# A minibinder against a Defluviimonas nuclear transport factor 2 family protein

The surface covered by this 92-residue minibinder was a largely hydrophobic patch where helices, loops and strands meet, on a nuclear transport factor 2 family protein from Defluviimonas. All structures and binding outcomes here were computed, not measured.

Target sequence: MTKLISAIVLPLAFVCEASAQESTEDVLMANLRGVGALDVDQILATYDDEATLITPTKIYSGRDAIRDFYEEFVQEFSQPDITMNSDGMNISGNTALLIWSGESPRNIYEYATETYIVESGKIVRHSFAGKITPKQ

Starting binder: DEDEDDEEEKEKIKSKLKELEELEDKLKKLLKETKDNDELKKIIKRLIFFAKFIIVFFPLGSEEFGEFLEELKKKYKKLRKLFKKAKKKEKE

Predicted starting complex, target first:
């Protein structure tokens, strides 16, 4: 009886780790679908209620605060003359990294990084930083 | 080592990319043609962003690229209906 329990545990542990990375990729893709649609509700659906977004100038604690961040993003990126480049995307376990650059009428994003930590199918922590130059 | 499936796949990818680029161009032209209708301009600008986003963030030949291209096509069809409705109101 005890030998069967031990054998089952080892395969389940391996499946759980692979499932964690696949879940992280699914959450990142769902988030990017919301961003591409410029749909704040769709973006926020990927965040935990108590998620934290950390930027160099402000900490957004909770989904309601993160809404304010994305409403500003949508206003900026709904303007004409937007350029964007994906400079890297990588996922390890429950952590995702996205690197991009771009330009809007309001800012030049020479280099921007985003790190996401995913738990239980939701983003729980999000870090944003980059070299962003305001346009006058 | 090439075969018929590889060449056919390359042509399908080129066709989808061309279709996406043509949709973006159509949207840009429609934006220039839209006068004094801020709501329509907002919709057009959002679809232009979506088209650019698809090209940048989803690999060519991926299932996601194809899915988002079809979503963009559906949104464009709806936009054209709104545009035609706005033009009919101008005649009244």
């Amino acid at each position: 009886m005890t030998k069967l329990i031990s054998a089952i545990v080892l395969p389940l542990a391996f499946v759980c780790e692979a499932s964690a990375q696949e879940s992280t990729e699914d959450v990142l893709m769902a988030n990017l679908r919301g961003v591409g649609a410029l749909d704040v509700d769709q973006i926020l659906a990927t965040y935990d209620d108590e998620a934290t977004l950390i930027t160099p100038t402000k900490i957004y604690s909770g989904r309601d605060a993160i809404r304010d961040f994305y409403e500003e993003f949508v206003q900026e990126f709904s303007q004409p003359d937007i350029t964007m480049n994906s400079d890297g995307m990588n996922i390890s376990g429950n952590t995702a990294l996205l690197i991009w650059s771009g330009e809007s009428p309001r800012n030049i994003y020479e280099y921007a990084t985003e790190t996401y930590i995913v738990e239980s199918g939701k983003i729980v922590r999000h870090s944003f930083a980059g070299k962003i130059t305001p346009k006058q | 080592d090439e075969d018929e499936d590889d060449e056919e796949e390359k042509e399908k990818i080129k066709s989808k990319l061309k279709e996406l680029e043509e949709l973006e161009d159509k949207l840009k032209k429609l934006l220039k043609e839209t006068k004094d209708n801020d709501e329509l301009k907002k919709i057009i600008k959002r679809l232009i962003f979506f088209a650019k986003f698809i090209i940048v963030f989803f690999p060519l030949g991926s299932e996601e690229f194809g899915e988002f291209l079809e979503e963009l096509k559906k949104k464009y069809k709806k936009l054209r209906k709104l545009f035609k409705k706005a033009k009919k109101k101008e005649k009244e």

The binder laid its second helix across the patch, while its third helix met the target's R33. A script chose the mutations, making each variant from the best design so far, called the working design.

## The middle of the second helix

The first mutation was L to A at position 47, where the leucine had no steady target contact. The target was predicted to find this variant an essentially unchanged partner. Alanine made no steady contact either, which probably explains the indifference, and leucine stayed.

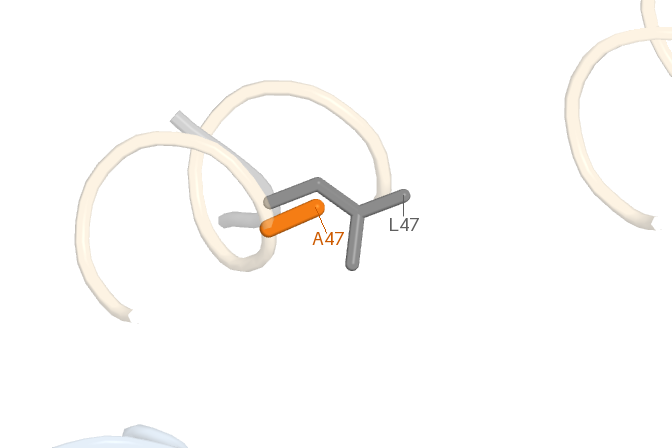
L to A at position 47, with the old side chain gray and the new one orange; target residues, blue elsewhere, are too distant to appear. Here and below, any dashes link polar atoms that lie close in one sampled model; the description keeps to bonds found in a majority of the models.

F to E at position 53 replaced a ring lying against the target's L32, V35, G36 and M84. Assessed against the target, it showed a large loss in predicted affinity. No reliable pose emerged, probably because these nonpolar neighbors could not compensate for burying a carboxylate.

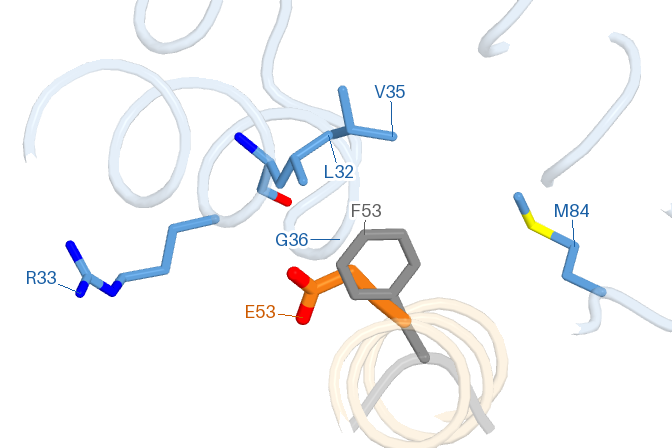
F to E at position 53, with target L32, R33, V35, G36 and M84.

The next variant combined F to Q at position 49 with F to H at position 53. The binder's F49 had touched target G36, L38, F77, I82 and M84, adjoining the site of its F53. Affinity was estimated to be far below the working design's. The binder could not be placed with confidence; either polar replacement, or both, may have disrupted the hydrophobic center.

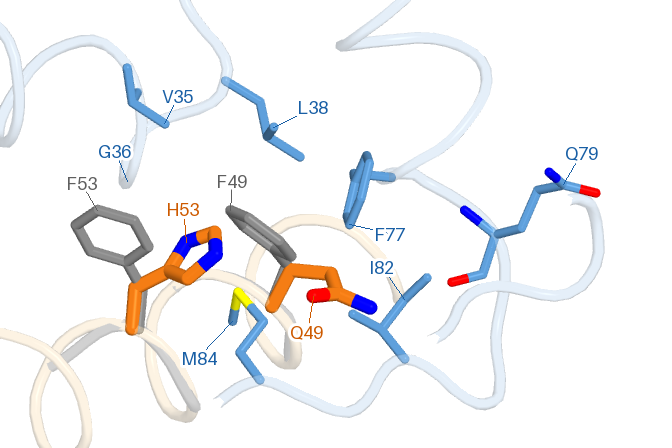
F to Q at position 49 and F to H at position 53, laid onto the earlier pose near target V35, L38, F77 and M84.

F to D at position 53 again took the ring away from target L32, V35, G36 and M84. This variant was predicted to associate far less readily than the working design. Its pose was uncertain, and aspartate presumably brought glutamate's problem of buried charge with even less packing surface.

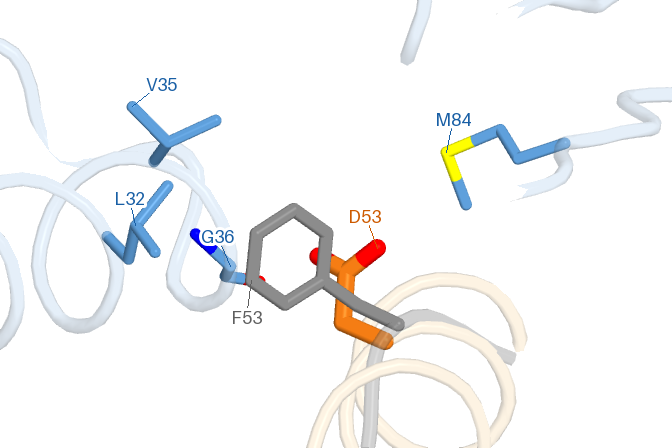
F to D at position 53, laid onto the earlier pose near target L32, V35, G36 and M84.

## The flanks of the patch

E to P at position 67 came with F to D at position 68. Both old residues had engaged the target's R33, the glutamate through a salt bridge and the ring through packing. The computed verdict was a loss. No dependable pose remained. Lost contacts or proline's distortion of the helix could have been responsible, and the starting binder remained the working design.

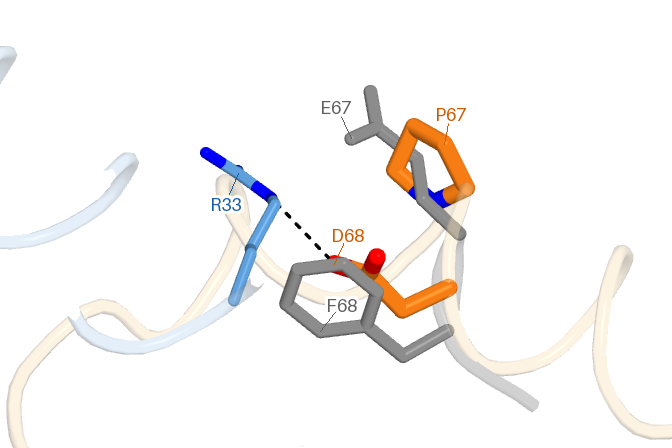
E to P at position 67 and F to D at position 68, with target R33.

K to S at position 45 shortened a side chain that had rested on the target's P80. The target was predicted to find this a tighter partner, and it became the working design. Serine only grazed target S78, Q79 and P80, but binder R46 gained a hydrogen bond to target S78, and binder E71 a salt bridge to target R33. Removing the long, charged lysine may have let the binder settle better.

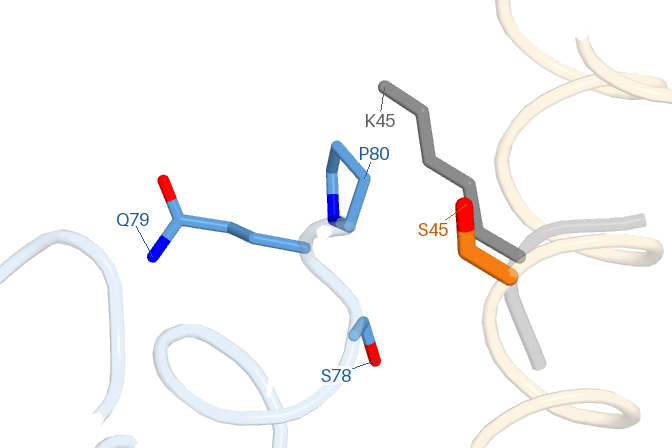
K to S at position 45, with target S78, Q79 and P80.

## The aromatic center and its rim

F to L at position 49 altered a residue then nestled among target G36, L38, F73, F77, I82 and M84. The modelled result was a large loss in affinity. With no trustworthy pose the cause was uncertain, but hydrophobicity alone seemed insufficient without the ring's size and flat shape.

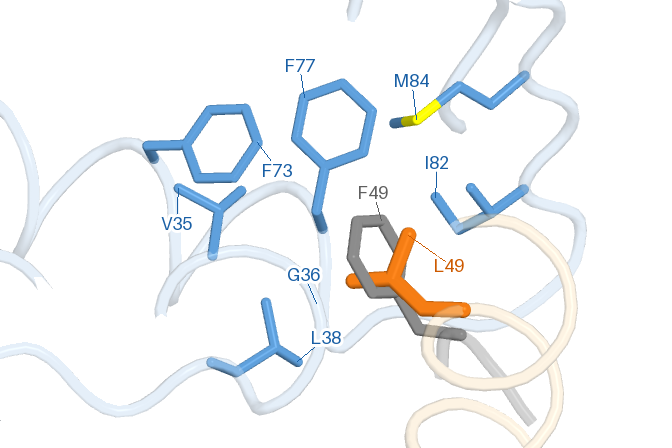
F to L at position 49, with target L38, F73, F77, I82 and M84.

K to Y at position 52 replaced a lysine lying against the target's I82. Estimated affinity was lower than the working design's. Tyrosine merely brushed target T83 and M84; binder F57 gained contact with target M84, but binder E71 lost its salt bridge. The rigid ring may have followed this edge less well than flexible lysine.

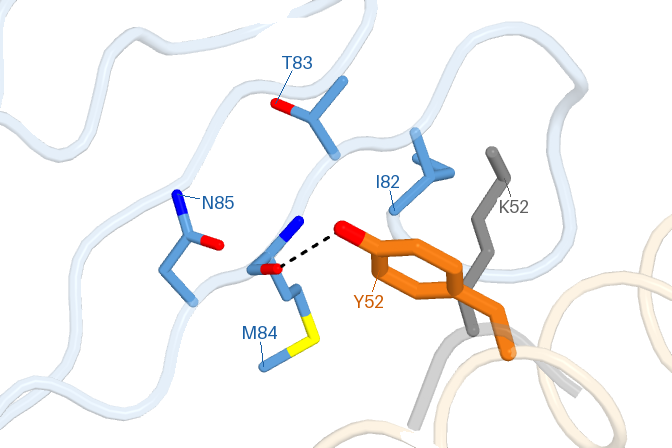
K to Y at position 52, with target I82, T83, M84 and N85.

F to K at position 49 put a charge where the ring had met target L38, F73, F77 and their neighbors. The variant was expected to associate far less readily. It had no convincing pose, plausibly because lysine's amino group would have to shed water in a nonpolar hollow.

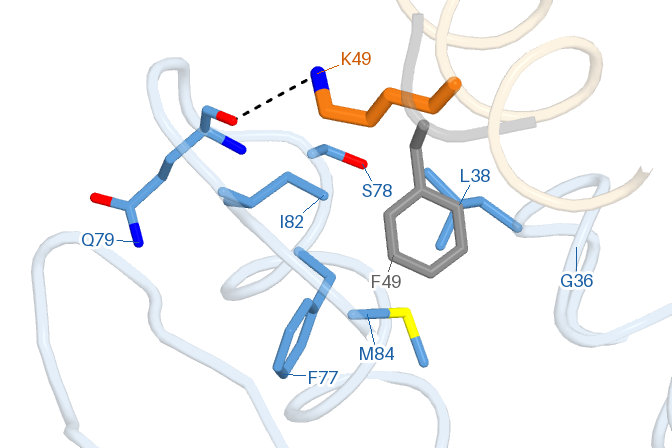
F to K at position 49, with target G36, L38, F77, I82 and M84.

F to Q at position 53 exchanged the ring against target L32, V35, G36 and M84 for a neutral amide. The predicted verdict was a large loss. The pose was again unresolved, suggesting that charge was not the whole problem here and that the site needed nonpolar bulk.

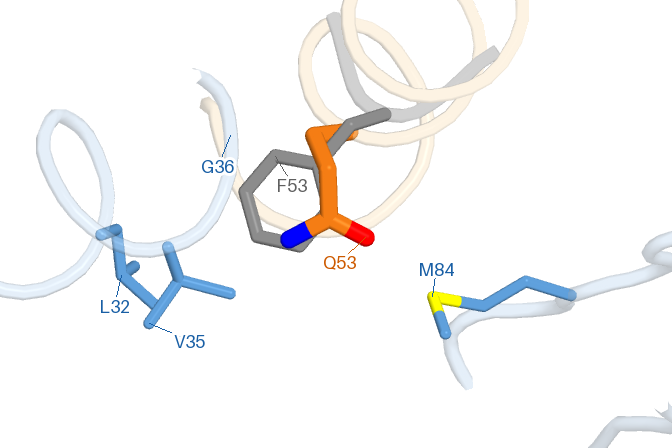
F to Q at position 53, with target L32, V35, G36 and M84.

## Along the target's loop and strand

S to L at position 45 was paired with V to S at position 56. The old serine had skimmed target S78, Q79 and P80, and the valine had rested on target M84, N85 and S86. The target was predicted to find this a tighter partner, and both mutations were carried forward.

Leucine packed against the three loop residues. The new serine touched target M84 and hydrogen-bonded to its backbone, while its own backbone bonded to that of target S86. Binder F57 also reached target M84, though binder R46 lost its hydrogen bond to target L38. Fuller loop packing and polar pairing with the strand could both have helped.

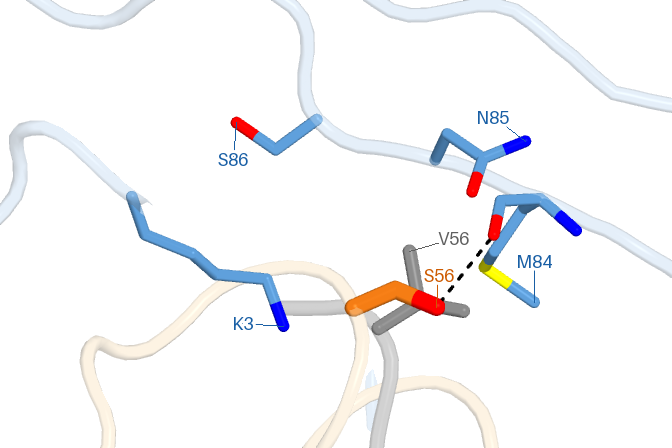
V to S at position 56, with target M84, N85 and S86.

F to K at position 50 and F to H at position 57 replaced one ring touching target G36 and another touching target M84, S86, L98 and W100. Together they gave a loss in computed affinity. Lysine kept the glycine contact, but histidine no longer reached target L98 or W100. Binder S56 lost its bond to target M84, while binder R46 regained its bond to target L38. Reduced hydrophobic packing was a plausible cause, though neither mutation was tested alone.

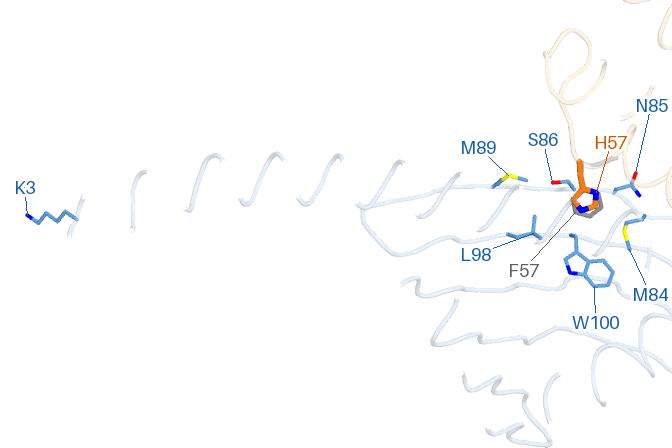
F to H at position 57, with target M84, S86, L98 and W100.

F to I at position 49 came with K to M at position 52. The ring had filled the hollow around target L38, F77 and M84, and the lysine had touched target I82 and bonded to its backbone. Affinity was estimated to be far below the working design's. No reliable pose was found, consistent with earlier replacements of this ring, although methionine's inability to donate a side-chain hydrogen bond may also have mattered.

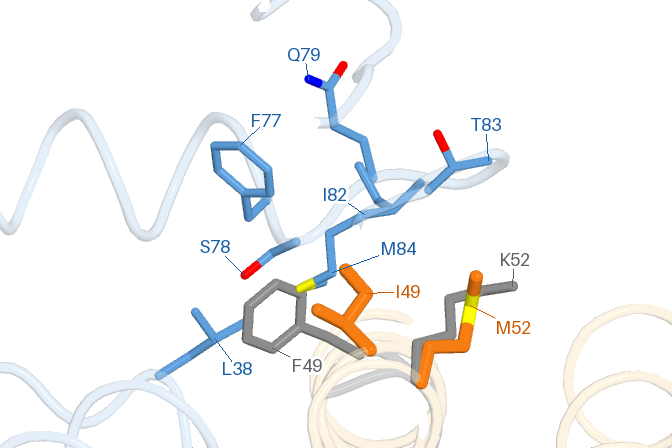
F to I at position 49 and K to M at position 52, laid onto the earlier pose near target L38, F77, I82 and M84.

L to S at position 45 and E to V at position 64 changed residues resting on the target's S78–P80 loop and M29, respectively. The variant was predicted to associate about as readily as the working design and was not kept. Serine scarcely reached target S78, and valine still met target M29. The pose shifted, bringing binder F50, L60 and F68 against target A37, M89 and L32, respectively, which may have offset the lost loop packing.

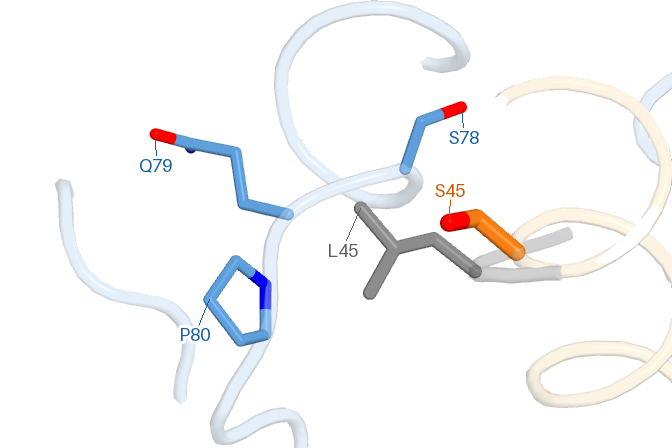
L to S at position 45, with target S78, Q79 and P80.

S to Y at position 56 enlarged the residue that was hydrogen-bonded to target M84 and S86. The computed verdict was a loss. Tyrosine lay against target M84 and N85 and kept the backbone pairing with target S86, but lost the other bond. A small residue probably suited this close approach to the strand better.

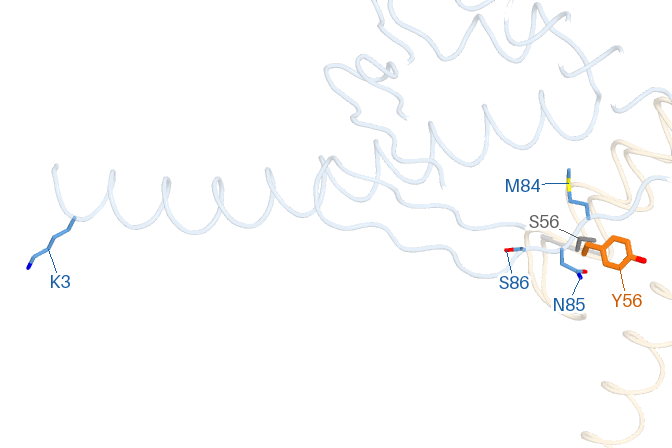
S to Y at position 56, with target M84, N85 and S86.

## The junction of the second and third helices

E to K at position 63 reversed the charge of a residue with no lasting target contact. The target was expected to find this much the same partner, and glutamate stayed. Lysine also made no steady contact, presumably leaving its charge of little consequence. Binder F50 and F68 picked up target A37 and L32, respectively, without evident benefit.

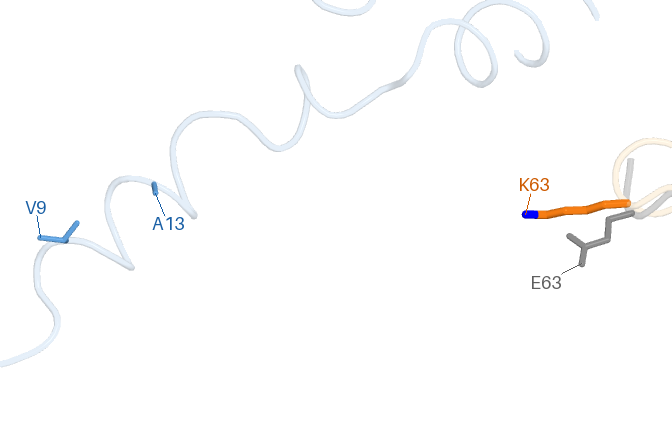
E to K at position 63, with target V9 and A13.

P to Q at position 59, at the end of the second helix, changed another residue lacking steady target contact. It gave a gain in predicted affinity and joined the working design. Glutamine did not engage the target either, but the pose shifted. Binder F50, S56 and F57 gained target A37, N85 and L32, respectively, while the latter two let go of target M84. Relieving proline's backbone constraint may have allowed better seating, though the contacts alone did not explain the gain.

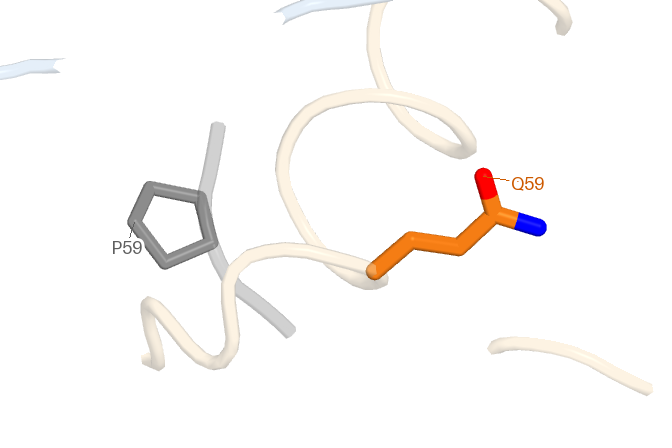
P to Q at position 59, with the old binder laid onto the new pose and no target residue near enough to draw.

## The edges of the interface

K to M at position 52 was combined with F to H at position 68. The lysine had bonded to the backbone of target I82, and the ring had covered target M29, L32 and R33. Estimated affinity fell far below the working design's. The binder had no secure pose; losing a hydrogen bond donor, making the ring more polar, or both could have been responsible.

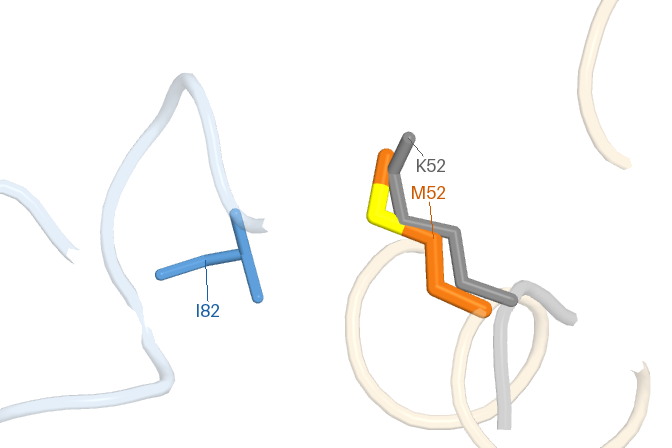
K to M at position 52, laid onto the earlier pose beside target I82.

L to S at position 45, this time alone, removed the leucine lying against target S78, Q79 and P80. The variant was predicted to associate less readily, so leucine stayed. Serine made only glancing contact with the same residues, suggesting that leucine's packing contributed in its own right.

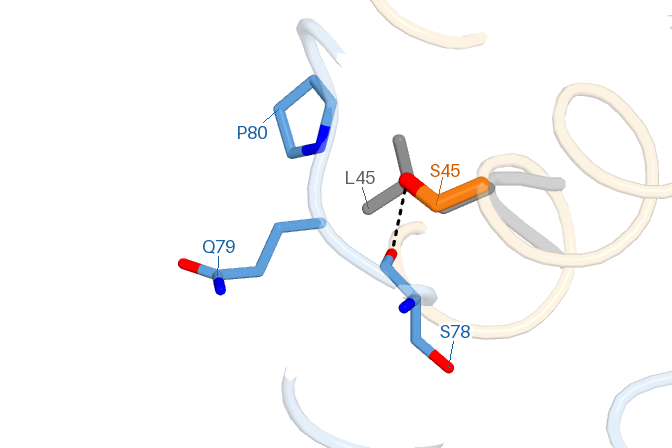
L to S at position 45, with target S78, Q79 and P80.

## The whole interface

The best design carried K to L at position 45, V to S at position 56 and P to Q at position 59. It was predicted to bind far better than the starting binder, with a confidently modelled interface.

Final binder: DEDEDDEEEKEKIKSKLKELEELEDKLKKLLKETKDNDELKKIILRLIFFAKFIISFFQLGSEEFGEFLEELKKKYKKLRKLFKKAKKKEKE

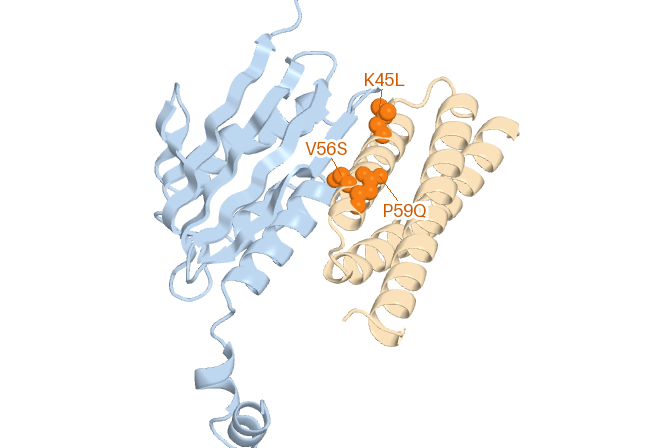
The final complex, with the target pale blue, the binder pale orange and side chains that differ from the start as orange spheres.

Above all, the predictions favored phenylalanine at binder positions 49 and 53, against the target's nonpolar patch. Every variant that replaced either fared far worse, even with leucine at position 49. Around that center they favored leucine at 45 against the target's loop, and lysine at 52 within reach of a backbone carbonyl. Serine was preferred to tyrosine at 56 beside the strand, although its advantage over valine was never isolated, and glutamine was preferred to proline at 59 despite making no steady contact.

The case for keeping binder F50, F57, E67 and F68 rested only on paired mutations, while positions 47 and 63 tolerated the changes tried. The predictions argued against charge, polarity or reduced bulk at the two central rings, and against bulky tyrosines along the target's strand.